# Side-chain replacements in a minibinder against peptidyl-tRNA hydrolase

The target is peptidyl-tRNA hydrolase from Delphacidae.

Target sequence: MASPIIQYVLLRKDLQKKYKYSMGTVIAQVCQACLAANERFKTKPETVQYLKNYQSMPRVILQVDDEKALQQAEELLKSNNLDYHVWVEHPEVQTSIALRPYSESNVEEYMICFKLYK

Starting binder: SREELLKIVEEYEEMLEAMRPEIREMKRKLQEMEMELAEMERNGDDPDREEEIKEEVERVDFRDDIAIEAYKELRREWIRYRKELEALQ

The two are predicted to dock like this:
Amino acid sequence: MASPIIQYVLLRKDLQKKYKYSMGTVIAQVCQACLAANERFKTKPETVQYLKNYQSMPRVILQVDDEKALQQAEELLKSNNLDYHVWVEHPEVQTSIALRPYSESNVEEYMICFKLYK
Amino acid sequence: SREELLKIVEEYEEMLEAMRPEIREMKRKLQEMEMELAEMERNGDDPDREEEIKEEVERVDFRDDIAIEAYKELRREWIRYRKELEALQ
């Protein structure tokens, strides 16, 4: 059976405490990162397929503790040639990273070391 | 030697592959227990059982933390040896 196409998002856990973001603002970071990644990688076959199946677009939100952890996660993604977008909330706050949609089996080995966002 | 490095890389790959299902299962169990807790908190029927589940969540979460750290260490070594193997080409 084919592995499902999933969009993974890494979200900083400290945004509310450090920047006093509301719950809505934190949620917006995920939405914005995903939209940017989907636009940036819109010609990739997995992105096209993921968006065509708009009634079932699985997404997993993973946590990182702070800015340093987010930057370390980006280095993991970059060094393994994965496609992603870092969302920067104006003016300079890196809040989240969305991968483009991937087959789960192709990226699980990198994503499994992150805890689910709670 | 190239042959020795290849064997080491393969051994790390096997260890990482064996660990992934275990970590996946712990994450699945945590999600299942958190859904159960949400249901019990809505109902309020059984506080002793609710506390038992909260304690189990803490135990599994701790095991997940330990497993993730071990996985990261092994992956770091795997990458290092792979780079050495690639340099021999």

All structures and effects on binding described here are computed by a model rather than measured.

## The binder's first helix near target E109

The first mutant carries E17K, a charge reversal in binder helix 1, where E17 has no lasting contact with the target. It ranks about the same as the starting design, which remains the incumbent. K17 finds no partner either, which probably explains the indifference, although binder D64 loses a salt bridge to target K115.

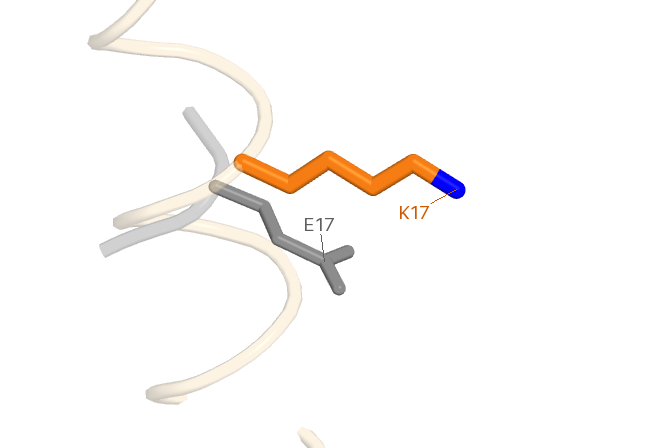
E17K, with the old side chain gray and the new one orange; target residues, blue in close-ups, are too distant to appear here. Throughout, dashed lines are the polar contacts of just the one model drawn; only those that persist from model to model count as bonds in the text.

The next mutant combines L16I and R20M in helix 1. L16 makes no consistent target contact, while R20 rests against target E109. The result is a predicted gain, and both replacements are kept. M20 lies across target E108, E109 and I112, and binder R75 trades a hydrogen bond to the E109 backbone for a salt bridge with its side chain. Methionine plausibly suits the nonpolar surface of the isoleucine and the glutamate stems, but a contribution from L16I cannot be excluded.

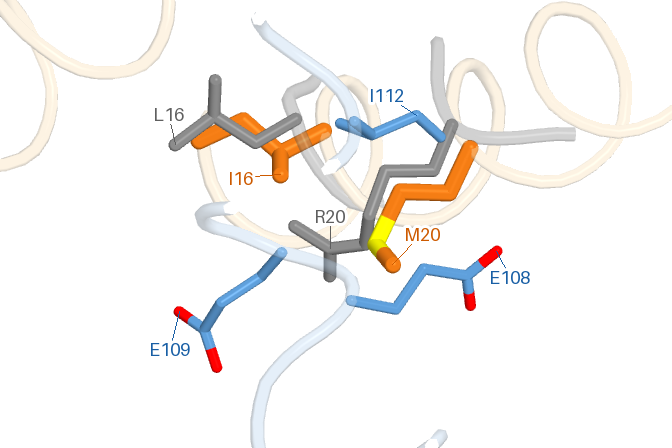
R20M and L16I, with target E108, E109 and I112.

## Around target C113, K115 and K118

D61Y and K72N both alter binder helix 2, where D61 forms salt bridges with target K115 and K118, and K72 leans on target C113. The calculation strongly disfavors this mutant, and the model can no longer place it reliably. Removing a negative charge beside the lysines is a likely cause, though the shorter, polar asparagine may also matter.

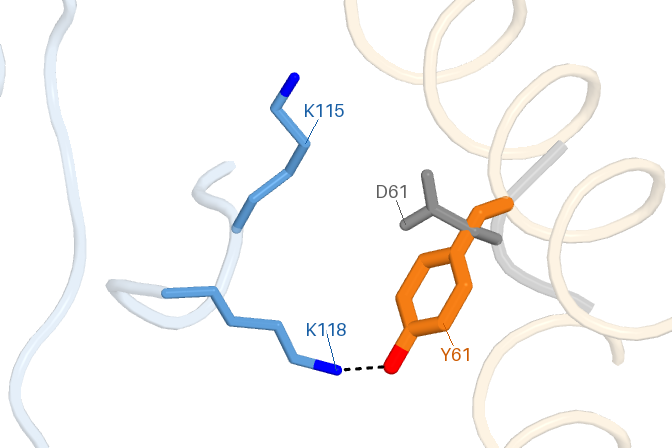
D61Y, with target K115 and K118.

E34D shortens a helix 1 side chain that lies against target K118. The modelled interaction is essentially unchanged, so the incumbent stays. D34 only grazes K118, and binder D61 loses its salt bridge to that lysine. Close contact with K118 thus seems dispensable, at least while position 34 remains acidic.

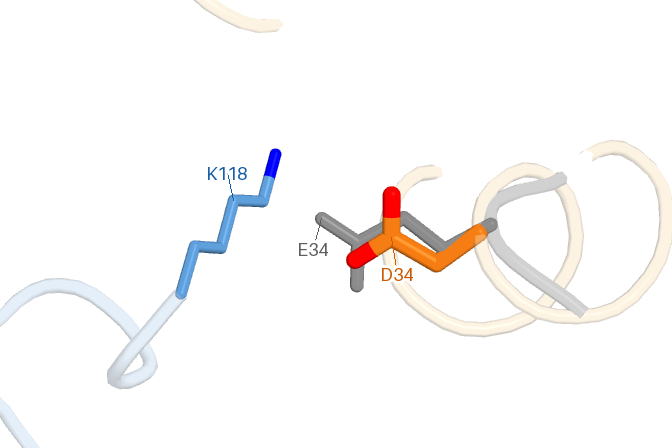
E34D, with target K118.

In helix 2, D61E lengthens the acid paired with target K115 and K118, while I68G removes a side chain resting on target C113. This mutant ranks about level with the incumbent and is not adopted. E61 merely brushes K118, and G68 hardly reaches C113. Binder K72, R75 and W78 gain contacts with target F114, L76 and N80, respectively, as binder M20 and Q31 lose packing. This redistribution may offset the losses, and the retained negative charge may still attract the lysines.

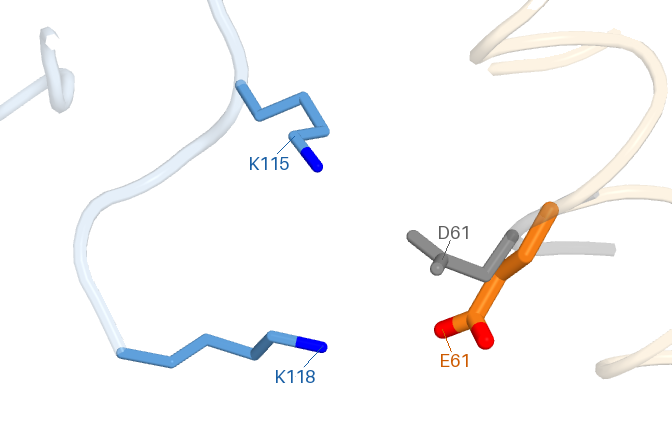
D61E, with target K115 and K118.

E34K reverses the helix 1 charge beside target K118. It comes with Y71W in helix 2, where the tyrosine covers target I112 and C113 and hydrogen-bonds to the backbone of target E109. A large predicted loss follows, with no dependable model of the complex. Lysine could repel K118, and tryptophan could be too bulky for the tyrosine's site, but the two effects cannot be separated.

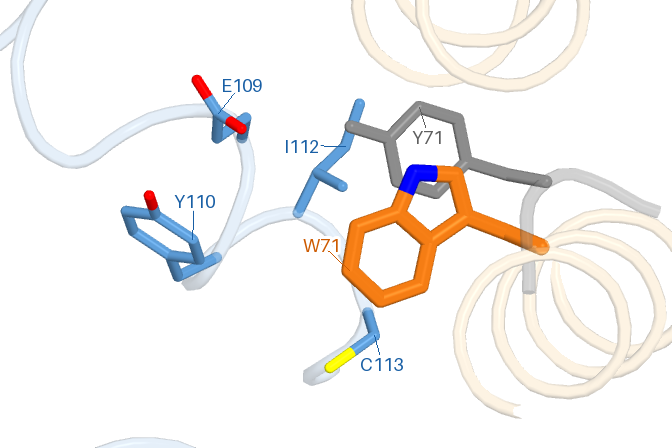
Y71W, with target E109, Y110, I112 and C113.

I68T, alone, puts a smaller, polar side chain at the helix 2 contact with target C113. The mutant ranks worse, and its position on the target is uncertain. A hydroxyl group may be poorly accommodated at this nonpolar contact. Lost bulk is an incomplete explanation, since glycine is tolerated here in the company of D61E.

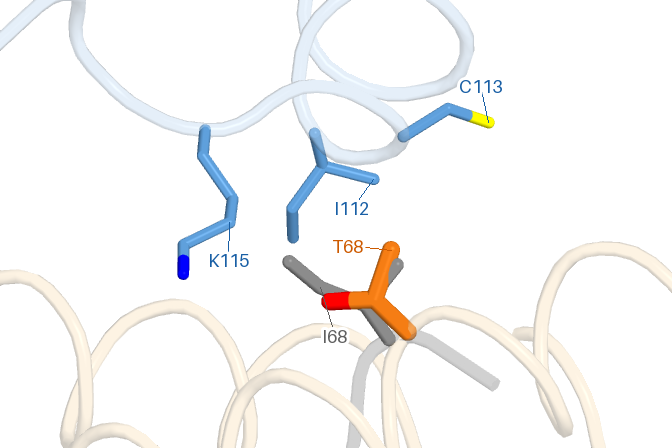
I68T, with target I112, C113 and K115.

R24F in helix 1 and D65A in helix 2 each remove a charge: R24 pairs with target E108, and D65 lies against target K115 in a salt bridge. By the model, the mutant is far less likely to bind, and no clear bound arrangement emerges. Neither nonpolar replacement can form a salt bridge, so either or both could be responsible.

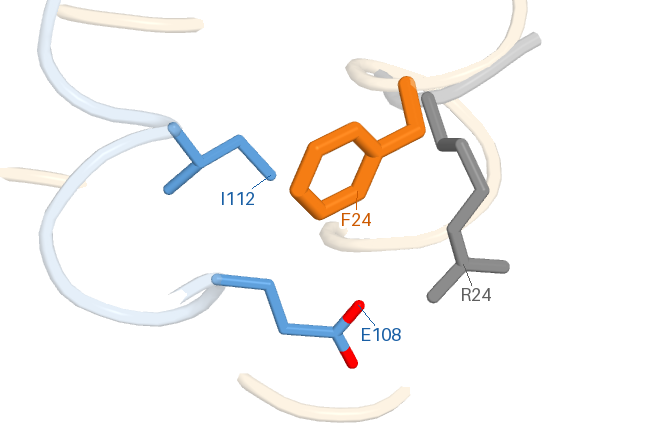
R24F, with target E108 and I112.

Another mutant joins E34R, at the helix 1 contact with target K118, to D61L, at the helix 2 salt bridges with target K115 and K118. The modelled interaction gets much weaker, leaving no trustworthy contacts to inspect. Removing both acids and adding a positive charge probably makes this surface a poor match for the lysines.

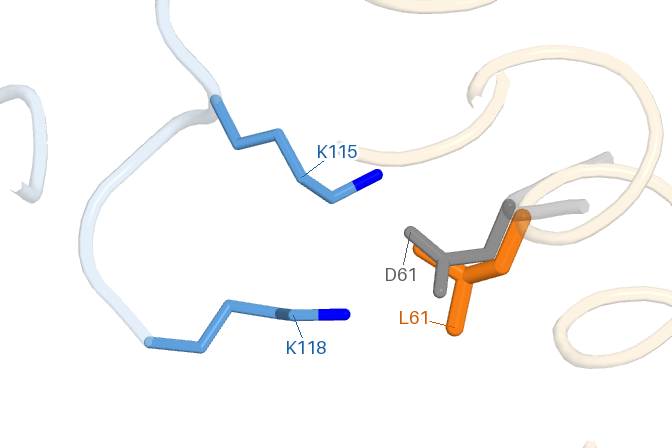
D61L, with the mutant superimposed on the earlier design's pose beside target K115 and K118.

## Along the target surface from E108 to K115

M20H exchanges the helix 1 methionine that spans target E108, E109 and I112 for a polar ring. It is disfavored by the calculation, which yields no reliable placement. Histidine presumably follows this surface less well than a flexible, nonpolar chain. Because binder I16 is unchanged, the comparison suggests that methionine itself contributes.

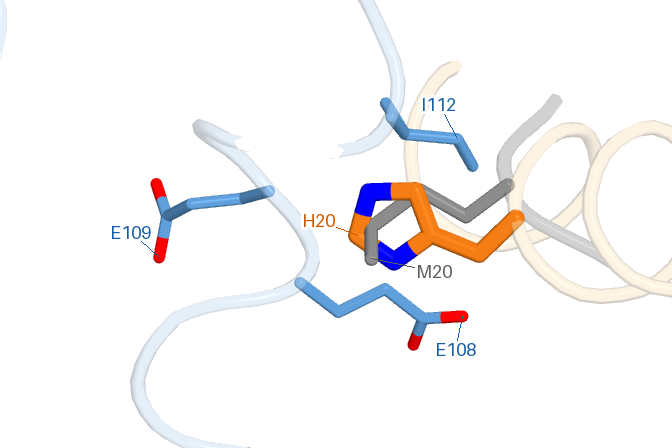
M20H, with target E108, E109 and I112.

D65T and R75H replace helix 2 residues that form salt bridges with target K115 and E109, respectively. The mutant ranks better and becomes the incumbent. T65 hydrogen-bonds to K115, while H75 hydrogen-bonds to E109 and sits against both E109 and target Y110. Hydrogen bonds and added packing apparently more than repay the lost ion pairs, although neither replacement can be credited alone.

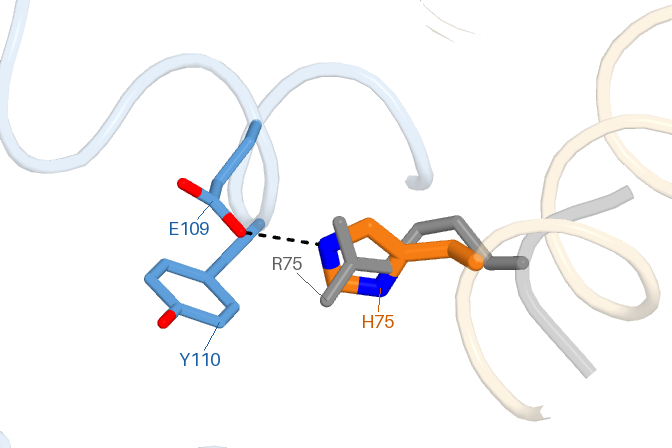
R75H, with target E109 and Y110.

Farther along helix 2, W78R replaces a tryptophan that rests on target E109. The predicted gain is large, and the replacement is carried forward. R78 forms a salt bridge with E109, while binder H75 gives up its hydrogen bond to that side chain. Binder I68, H75 and I79 also gain packing against target K115, L76 and S79, respectively. Arginine likely gives E109 the positive partner it has lacked since R75H, and may let the helix settle more closely.

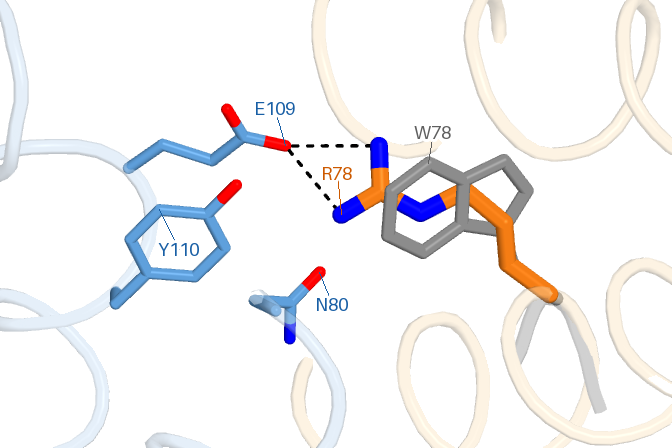
W78R, with the old binder superimposed on the new pose beside target N80, E109 and Y110.

D61R reverses the charge of the helix 2 aspartate, which now pairs with target K115. This mutant ranks far worse. R61 has no stable target contact, binder T65 and I68 lose their hold on K115, and binder M20 leaves target I112. Repulsion from the lysine is a reasonable inference. Among the mutants at position 61, only the one retaining an acid holds its rank, even without the salt bridges, so charge may matter more than exact pairing.

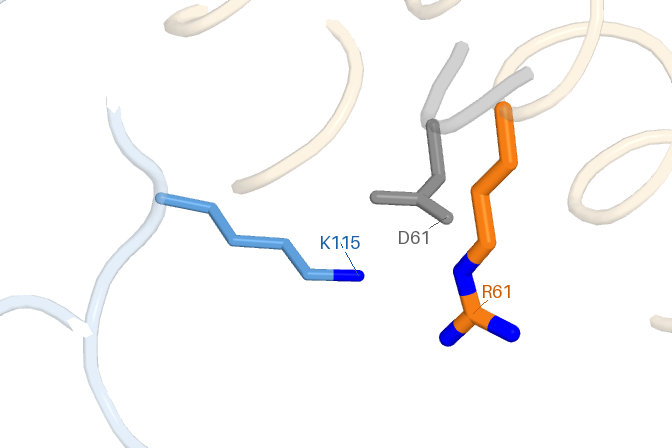
D61R, with target K115.

M20E introduces an acid where helix 1 meets target E108, E109 and I112, and the accompanying R78M removes the helix 2 salt bridge to E109. The pair brings a large predicted loss, and the bound geometry is unresolved. Both replacements make the binder more negative opposite the target's glutamates, a plausible penalty whose shares remain unknown.

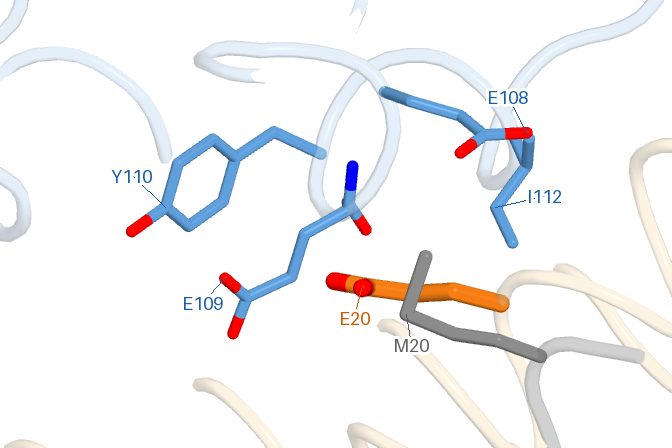
M20E, with the mutant superimposed on the earlier design's pose beside target E108, E109, Y110 and I112.

I68F places an aromatic ring in helix 2 where isoleucine touches target C113 and K115. The model finds this mutant much less likely to bind and cannot settle on its orientation. Phenylalanine may be too large for the space, a problem that glycine would not pose.

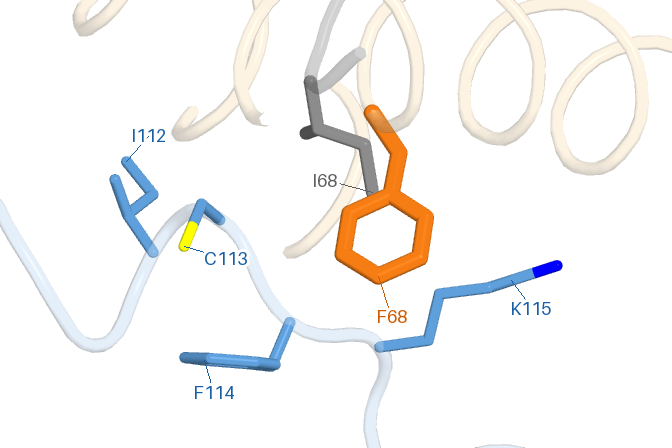
I68F, with target I112, C113, F114 and K115.

## Beside the target helix bearing L76 and S79

I79D puts a charge on a helix 2 position that lies against target S79. The modelled interaction gets weaker, and the incumbent stands. D79 still touches S79, and binder R78 gains a hydrogen bond to target N80, but binder K83 loses its salt bridge with target E75. That loss, together with the cost of partly burying an acid, may explain the decline.

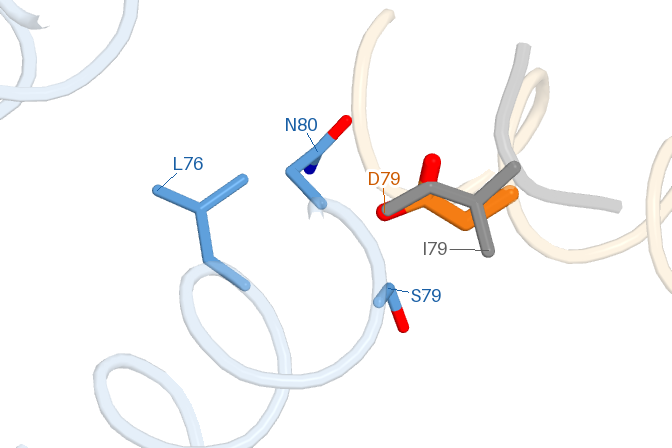
I79D, with target L76, S79 and N80.

K72M replaces the helix 2 lysine resting on target C113 with an uncharged chain of similar length. The calculation favors it, and it is kept. M72 keeps the C113 contact and also reaches target L76 and F114. This nonpolar patch probably suits methionine better than lysine, a reading compatible with the poor ranking of the mutant containing K72N.

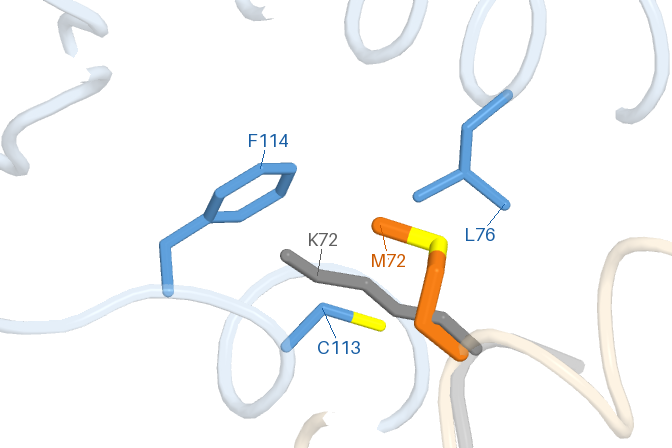
K72M, with target L76, C113 and F114.

## The whole interface

The best design overall carries L16I, R20M, D65T, K72M, R75H and W78R. It ranks far better than the start, and its interface is predicted with confidence.

Final binder: SREELLKIVEEYEEMIEAMMPEIREMKRKLQEMEMELAEMERNGDDPDREEEIKEEVERVDFRDTIAIEAYMELHRERIRYRKELEALQ

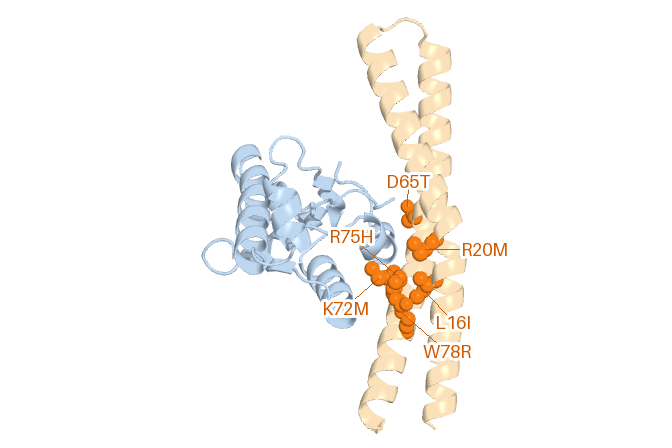
The final complex, with the target pale blue, the binder pale orange and the side chains that differ from the start as orange spheres.

The predictions favor a nonpolar center over target L76, I112, C113 and F114. The binder supplies it with flexible methionines at 20 and 72, isoleucines at 23 and 68, and the ring of Y71, with I79 extending the packing to target S79. Binder H75 adds a ring against target L76, E109 and Y110, while binder K27, Y71 and H75 hydrogen-bond to the target backbone.

Around this center, the model prefers complementary charges and hydrogen bonds. Binder R24, R78 and K83 meet target E108, E109 and E75, respectively, with the clearest evidence for R78. Acids at binder positions 34 and 61 face target K118 and K115, and binder T65 and R82 hydrogen-bond to target K115 and N80.

Single replacements in the binder argue against arginine at 61, threonine or phenylalanine at 68, histidine at 20 and aspartate at 79. Paired replacements suggest, less directly, avoiding positive charge at 34 and negative charge at 20, where each would face like charges on the target.